# Design review: a minibinder for oligoribonuclease

The target is oligoribonuclease from Wigglesworthia glossinidia brevipalpis.

Target sequence: MNHTPILNKKNLIWIDLEMTGLNLENDRIIEIATVITDKYVKILAEGPSIAIFQSEEQLKKMNSWNIFTHTKNGLIDRVRKSKYNEKNAMIDTLKFISSWVPFGKSPICGSSINHDRLFLSKYMPDLEKYFHYRCLDVSVIKELARRWKPKILSKLKKKHTHKALDDIKDSIKELLFYKDTFIKLN

Starting binder, the first template: MKYMSYADFNRESLDLIRKYPKLSDKLLKLWLEFAKHIGSSDDEDEIVDIQVKFRKKFFDLLDKSQ

Predicted complex (target, then binder):
């Protein structure tokens, strides 16, 4: 991004993490990406997509599905080559988001974001604190659509690549799809 | 001292913190407290005062660690 950021308290911080697995105590963050949108969910900036170094000892703890998935999408190679530790990845992410949104003003935005927030609270606590305590979780809208208008869900084509930046963009597209098909604004 | 935008203050502060990994936890806590105060203010004179106070505390921590 070569645009000058414009700070706005209404901007939204979208975030996605990739982890070695789902166990908060034993698993670690291996990728973090962020995107800034305005209040209408128009993308204003894409942040760095950061692979985070983890030791071979830590990577070997992954189950077969995680090893296959993250190897196939190239993330494991990026993790092994990364010069980022968790702290420096957090610092560079904070540098990006704080150019666009004041402290505490944006909810944490994404899909099924409560799990990501648990990992942030444990491994990147200063980043977790930068968000407002509320969330904007696209999966909440999906659960309502499943119950109230299930037919629209057949129109969603989701390609889950397990790349953090791509997954953010998919969440944004999904929210905009619900805005057009499920949420009435007048 | 001249006014520094919220974004410039944060970028400069975080770049400095990255250079001192042994102190990063203390410096990040300090930065987060002051970023909260700066981000909640619309008064340029108040913002300058907060930034000056932050820099004094930041460099005091660096000097004590020497």
């Amino acid at each position: 991004m070569n645009h000058t950021p414009i700070l706005n308290k209404k901007n939204l911080i979208w975030i996605d993490l990739e982890m070695t697995g789902l166990n908060l105590e034993n698993d670690r963050i291996i990728e973090i990406a962020t995107v800034i949108t305005d209040k209408y969910v128009k993308i204003l900036a894409e942040g760095p997509s950061i692979a985070i170094f983890q030791s071979e000892e830590q990577l070997k703890k992954m189950n077969s599905w995680n090893i296959f998935t993250h190897t196939k999408n190239g993330l494991i190679d990026r993790v092994r080559k990364s010069k980022y530790n968790e702290k420096n990845a957090m610092i560079d992410t904070l540098k990006f988001i704080s150019s666009w949104v004041p402290f505490g003003k944006s909810p944490i935005c994404g899909s099924s974001i409560n799990h990501d927030r648990l990992f942030l609270s444990k491994y990147m606590p200063d980043l977790e604190k930068y968000f407002h305590y509320r969330c904007l979780d696209v999966s909440v809208i999906k659960e309502l659509a499943r119950r109230w208008k299930p037919k629209i869900l057949s129109k969603l084509k989701k390609k889950h690549t397990h790349k953090a930046l791509d997954d953010i963009k998919d969440s944004i597209k999904e929210l905009l799809f619900y805005k057009d098909t499920f949420i009435k604004l007048n | 001292m001249k006014y520094m935008s919220y974004a410039d203050f944060n970028r400069e502060s975080l770049d400095l913190i990255r250079k001192y990994p042994k102190l990063s936890d203390k410096l990040l806590k300090l930065w987060l407290e002051f970023a909260k105060h700066i981000g909640s203010s619309d008064d340029e004179d108040e913002i300058v005062d907060i930034q000056v106070k932050f820099r004094k505390k930041f460099f005091d921590l660096l000097d004590k660690s020497q």

All structures and effects on binding here are computational predictions, not measurements.

## 1. Arg18Thr/Asp25Thr

Binder Arg18 and Asp25 form salt bridges with target Asp92 and Lys87, respectively. The predicted consequence for complex formation is a loss, so the template stays. Thr18 rests on target Ile91, and Thr25 hydrogen-bonds to target Lys87, probably a poor exchange for the charge pairs.

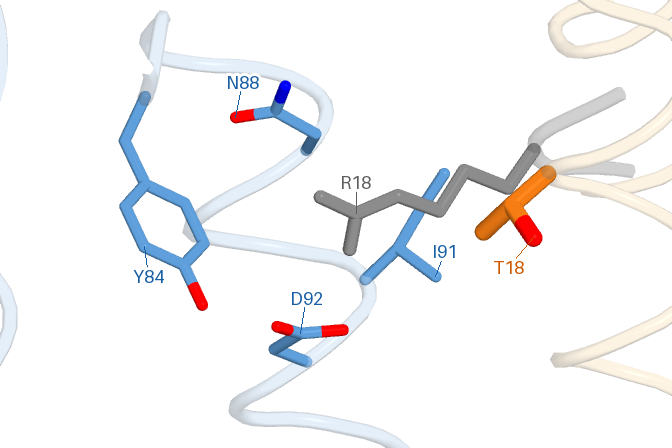
Arg18Thr near target Ile91 and Asp92, with the old side chain gray, the new one orange and target residues blue. Dashes in these pictures mark polar contacts in a single prediction; the text follows the consensus of the predictions, so the two can differ.

## 2. Ala7Gly/Leu14Ile

Binder Ala7 touches target Ser99, while Leu14 lies across target Ile91, Leu94 and Lys95. This variant is predicted to bind worse and is set aside. Ile14 retains only target Lys95, and Gly7 hardly reaches its partner. Thinner packing is a likely cause, and glycine may also loosen the first helix.

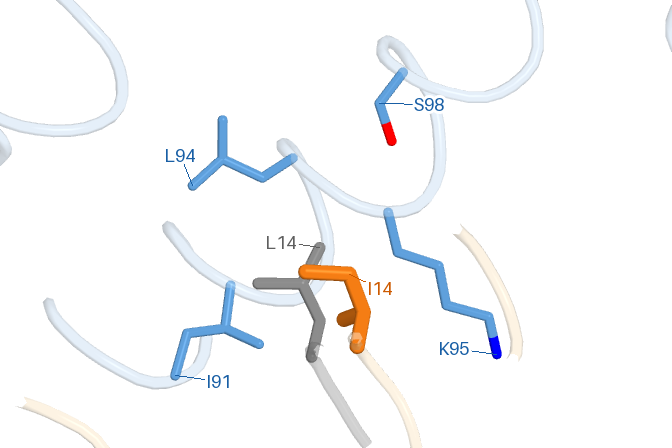
Leu14Ile beside target Ile91, Leu94 and Lys95.

## 3. Lys36Arg/Gly39Ala

On the binder's second helix, Lys36 meets target Phe103 and Gly39 grazes target Pro102. The pair is flagged as a predicted affinity gain and enters the template. Both new residues contact target Phe103. Alanine may add nonpolar cover and steady the helix, though its effect is not isolated.

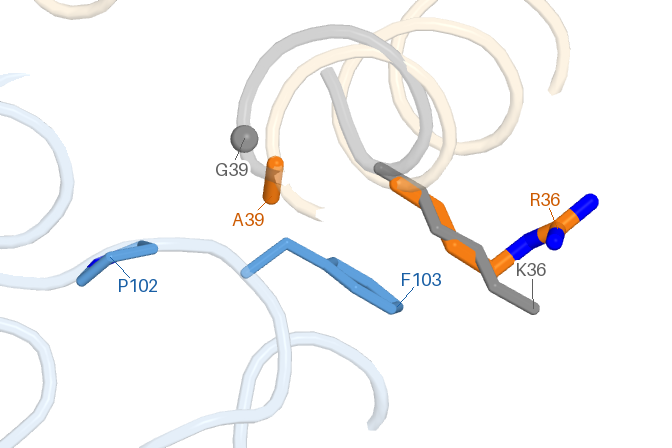
Gly39Ala and Lys36Arg with target Pro102 and Phe103.

## 4. Leu28Asp/Leu32His

Binder Leu28 sits against target Lys87 and Ile91, and Leu32 against target Phe103, Asp126 and Lys129. If we introduce these changes, we expect far looser binding, so the template stands. The binder can no longer be placed reliably. Burying charged or polar groups in place of leucines is probably too costly.

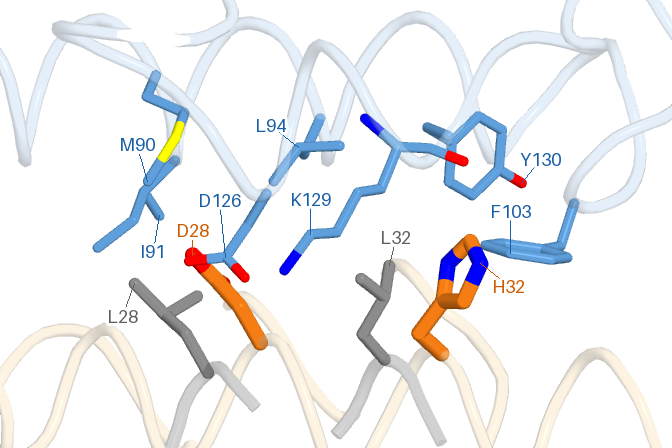
Leu32His and Leu28Asp laid onto the template's pose, near target Ile91, Phe103 and Asp126.

## 5. Asn10Ser/Arg36Lys

Binder Asn10 contacts target Ser98, and Arg36 contacts target Phe103. In the modelled complex this variant is about affinity-neutral, and it is not adopted. Ser10 only brushes its partner, while Lys36 keeps the ring contact, suggesting that either long basic side chain serves there.

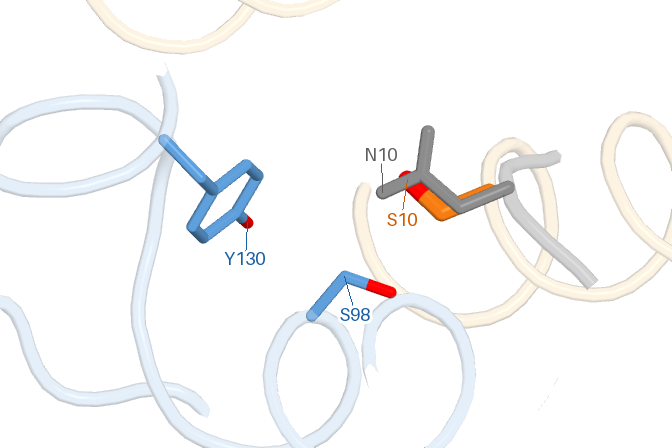
Asn10Ser near target Ser98 and Tyr130.

## 6. Arg18Lys/Ser24Ala

Binder Arg18 touches target Asn88 and pairs with Asp92; binder Ser24 hydrogen-bonds to target Lys87. Were the binder to take on both changes, predicted binding would hardly move, so the template remains. Lys18 keeps the salt bridge and reaches target Ile91, though it nears the like charge of Lys95. Binder Ala24 preserves packing without the hydrogen bond, which appears dispensable.

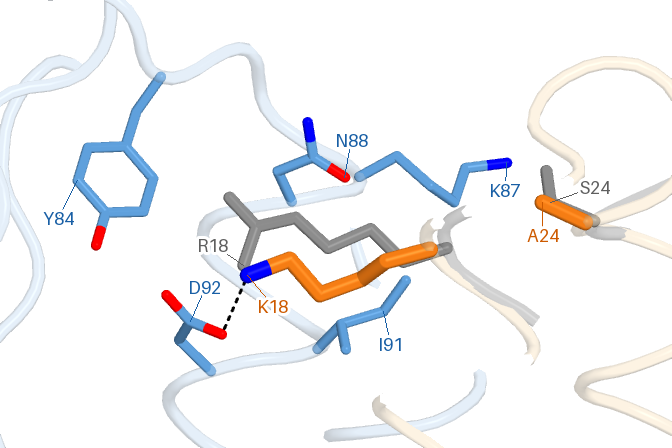
Arg18Lys and Ser24Ala with target Lys87, Ile91 and Asp92.

## 7. Leu28Ala/Ser40Glu

Binder Leu28 leans on target Lys87 and Ile91, whereas Ser40 has no lasting target contact. The computed effect on complex formation is a loss, and the pair is dropped. Ala28 merely skims target Met90 and Asp126, and binder Glu40 finds no partner. Lost hydrophobic bulk is the likelier explanation.

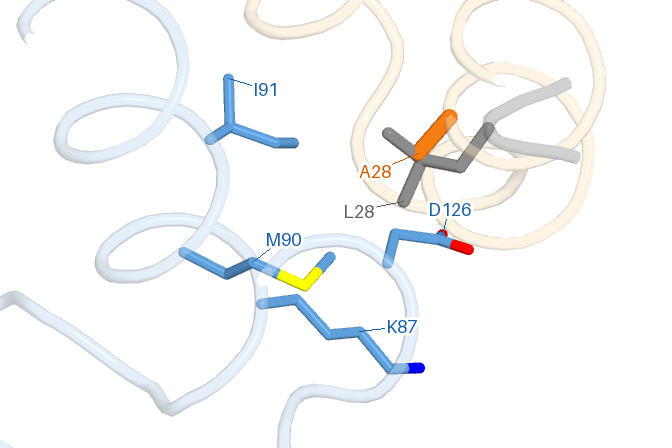
Leu28Ala among target Lys87, Met90, Ile91 and Asp126.

## 8. Arg11Met/Ala35Arg

Binder Arg11 and Ala35 lightly touch target Lys95 and Phe103, respectively. For this variant the modelled interface binds worse, leaving the template unchanged. Met11 settles on target Lys95, and Arg35 hydrogen-bonds to target Tyr130 and the Ser98 backbone. However, binder Tyr6 loses target Ser98, Pro102 and Phe103, perhaps crowded out by the arginine.

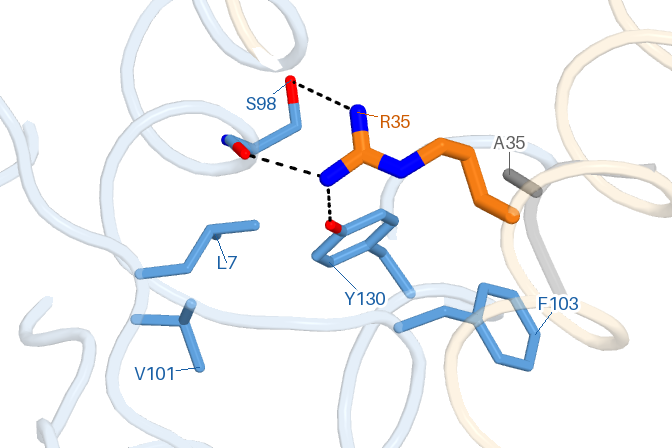
Ala35Arg near target Ser98, Phe103 and Tyr130.

## 9. Leu32Tyr/Ala35Leu

Binder Leu32 contacts target Phe103, Asp126 and Lys129, and Ala35 just reaches target Phe103. The flag here is a predicted affinity loss, so neither change is kept. Tyr32 adds target Tyr130 and a hydrogen bond to the Asp126 backbone, and Leu35 meets target Phe103. Yet binder Tyr6 and Asn10 lose packing against target Ser98, suggesting that the added bulk shifts the first helix.

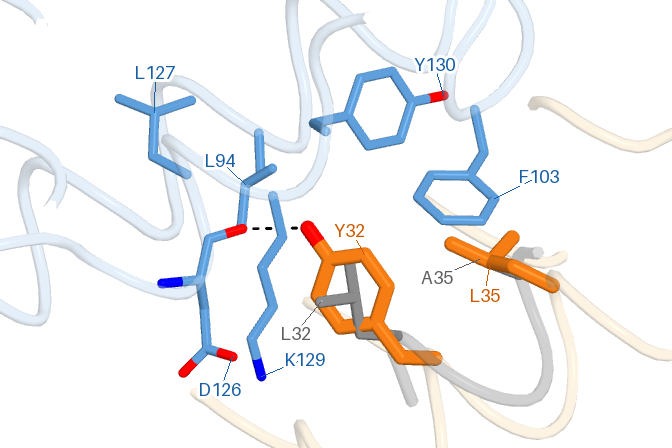
Leu32Tyr and Ala35Leu with target Phe103, Asp126 and Tyr130.

## 10. Arg18Lys/Trp31Phe

Binder Arg18 pairs with target Asp92, and Trp31 covers target Leu94 and Tyr130. If we make these changes, we expect looser binding, so the template holds. Lys18 retains the salt bridge, but Phe31 only grazes target Ser98. Since design 6 tolerates Lys18, the smaller ring is the likelier cause on this template.

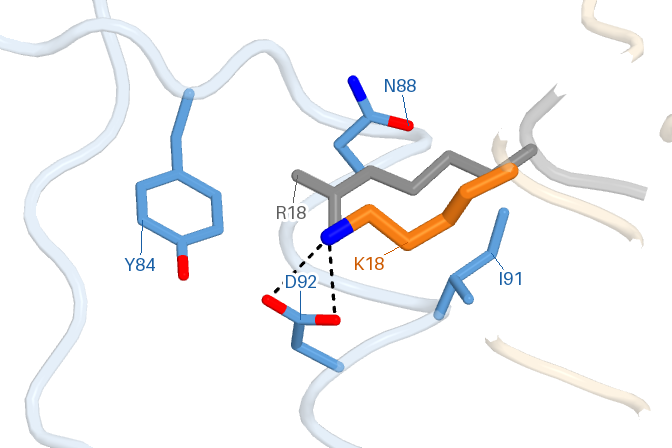
Arg18Lys beside target Asn88, Ile91 and Asp92.

## 11. Tyr3Pro/Ala7Pro/Arg18Leu/Leu61Ile

Binder Ala7 touches target Ser99, and Arg18 engages target Asn88 and Asp92; binder Tyr3 and Leu61 lack stable target contacts. In the complex, the set is computed to be affinity-enhancing and joins the template. Pro7 keeps its partner, while Leu18 trades the salt bridge for target Ile91. The prolines may stiffen the binder's N-terminal end, but the contacts do not single out a cause.

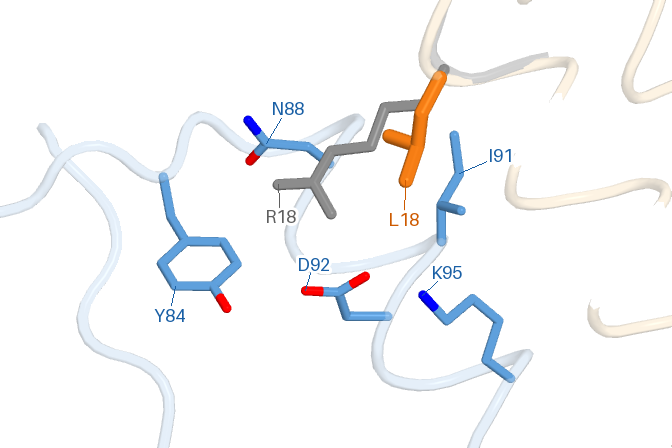
Arg18Leu near target Asn88, Ile91 and Asp92.

## 12. Leu14Phe/Leu16Ile

Binder Leu14 spans target Ile91, Leu94 and Lys95, while binder Leu16 makes no regular target contact. Were the binder to adopt both changes, predicted binding would improve, and this becomes the template. Phe14 keeps the same partners, plausibly filling the patch more fully. Binder Tyr6 moves its hydrogen bonding to the target Ser98 backbone, and Asn10 gains bonds to target Ser98 and the Lys95 backbone.

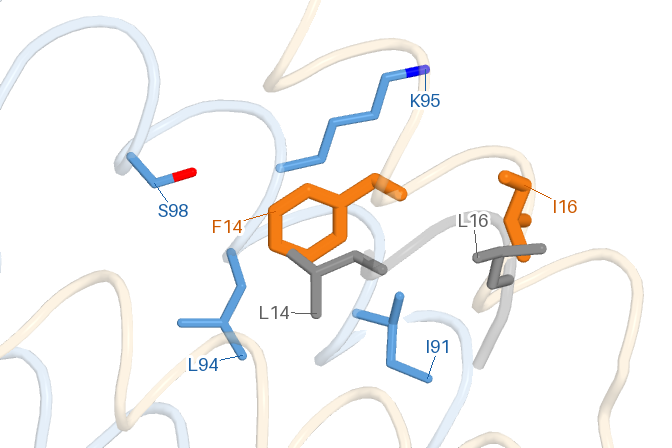
Leu14Phe and Leu16Ile with target Ile91, Leu94 and Lys95.

## 13. Tyr6His/Phe14Tyr

Binder Tyr6 contacts target Leu7 and Ser98, and Phe14 covers target Ile91, Leu94 and Lys95. The predicted consequence for complex formation is a large loss, so the template stays. His6 scarcely reaches target Leu7, and Tyr14 gives up target Ile91. A smaller ring at 6 and a hydroxyl in a nonpolar patch may both contribute.

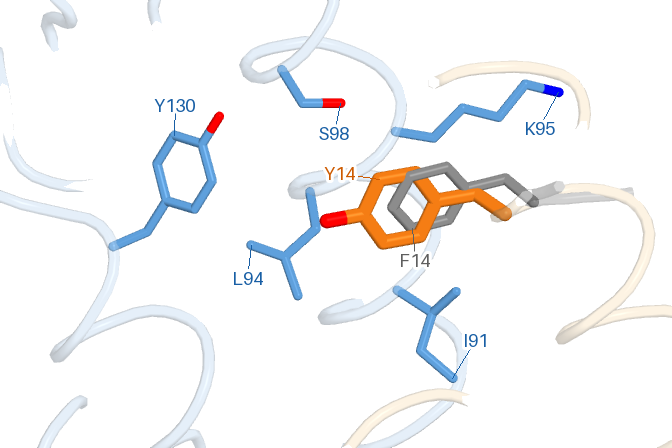
Phe14Tyr beside target Ile91, Leu94 and Lys95.

## 14. Trp31Ile/Arg36Trp

Binder Trp31 now rests on target Ser98, and Arg36 on target Phe103. This variant is predicted to bind far worse and is discarded. No dependable arrangement emerges, so contacts cannot explain the result. Losing the ring at 31 or adding a rigid one at 36 could spoil the fit.

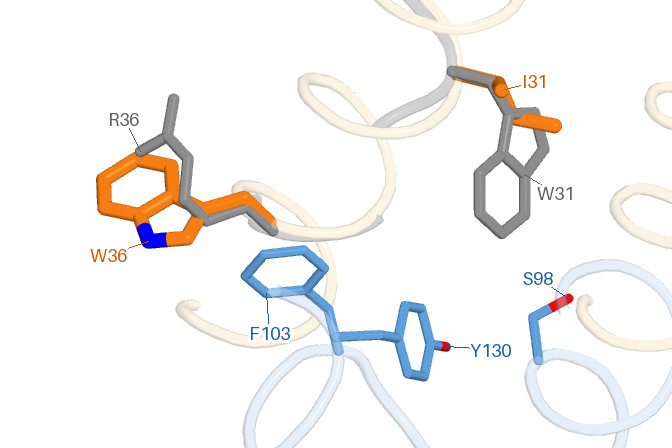
Arg36Trp and Trp31Ile with target Ser98, Phe103 and Tyr130.

## 15. Leu18Trp/Ala39Val

Binder Leu18 touches target Asn88 and Ile91, and Ala39 touches target Pro102 and Phe103. The pair is flagged for a large predicted affinity loss and is left out. Trp18 adds target Tyr84 and a hydrogen bond to Asp92, while Val39 loses target Phe103. The contacts hardly explain so large a drop, though branched valine may suit the helix poorly.

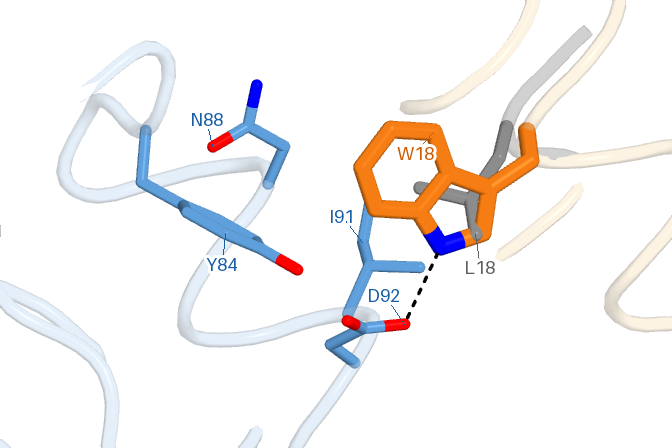
Leu18Trp among target Tyr84, Asn88, Ile91 and Asp92.

## 16. Leu18Arg/Ile38Ala

Binder Leu18 lies against target Asn88 and Ile91; binder Ile38 has no persistent target partner. If we introduce this pair, we expect tighter binding, and it is carried into the template. Arg18 keeps both contacts and restores the salt bridge to target Asp92. Combining packing with charge pairing probably helps, although binder Ala38 may contribute indirectly.

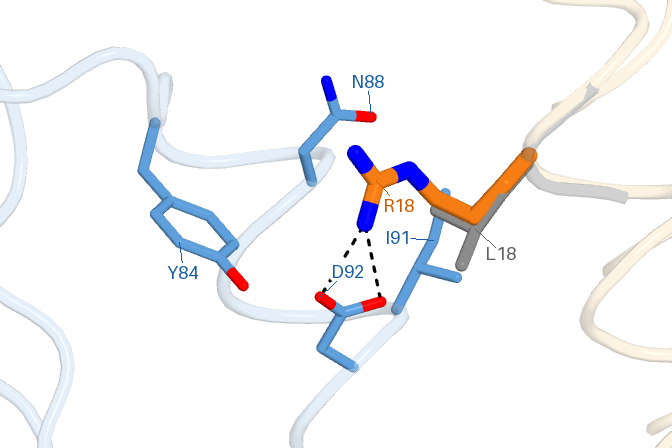
Leu18Arg near target Asn88, Ile91 and Asp92.

## 17. Lys2Glu/Asn10Ser/Ser24Ala/Trp31Phe

Binder Asn10 hydrogen-bonds to target Ser98 and Ser99, and Ser24 to target Lys87. Binder Trp31 touches target Ser98, while Lys2 lies in a binder loop without firm contact. In the complex, this set is predicted to be roughly affinity-neutral, so the template remains. Ser10 and Phe31 both retain target Ser98, while Ala24 loses its partner. Phenylalanine may be tolerated here, unlike in design 10, because Trp31 already lacks its earlier contacts with target Leu94 and Tyr130.

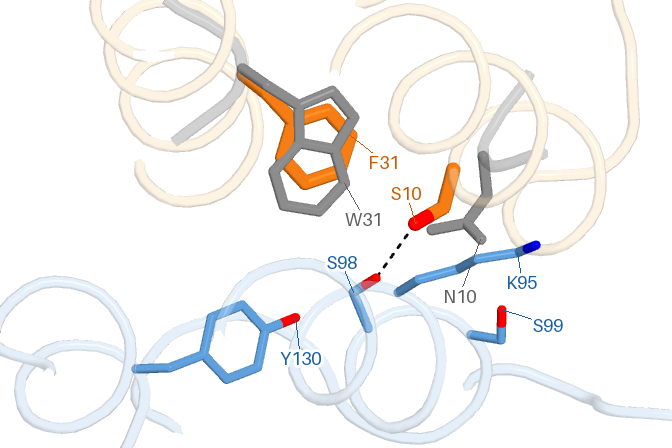
Asn10Ser and Trp31Phe with target Ser98, Ser99 and Tyr130.

## What the predictions favor

Design 16 is the best overall, with far better predicted binding than the start and a confidently modelled interface. It carries Tyr3Pro/Ala7Pro/Leu14Phe/Leu16Ile/Lys36Arg/Ile38Ala/Gly39Ala/Leu61Ile.

Final sequence: MKPMSYPDFNRESFDIIRKYPKLSDKLLKLWLEFARHAASSDDEDEIVDIQVKFRKKFFDILDKSQ

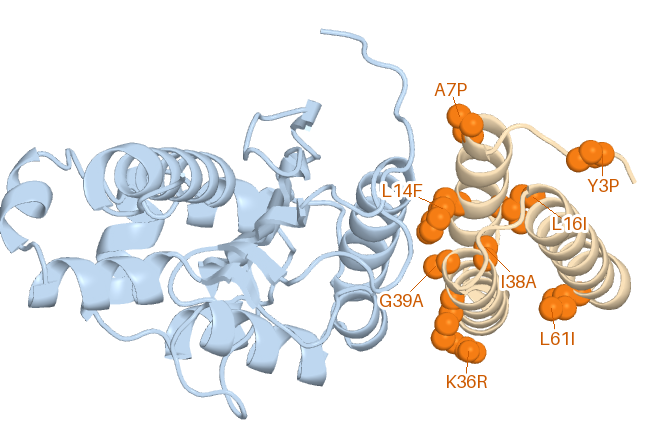
The final complex, with the target pale blue, the binder pale orange and side chains that differ from the start as orange spheres.

Because changes come in groups, preferences at single positions are inferences. The predictions favor a hydrophobic binder face: Phe14 over target Ile91, Leu94 and Lys95, Leu28 on target Leu94, Leu32 on target Phe103, Tyr6 against target Leu7, and an aromatic ring at 31. Around target Phe103, they favor alanines at binder positions 35 and 39, with arginine or lysine at 36.

At the rim, they favor complementary charges, with binder Asp15, Arg18 and Asp25 facing target Lys95, Asp92 and Lys87, respectively. Binder positions 10 and 24 tolerate serine and alanine, respectively.

The predictions argue against polar replacements for the binder's central leucines, a shortened residue 28, histidine at 6, isoleucine or tyrosine at 14, and bulky substitutions at 18, 32, 35, 36 or 39, even where these add contacts.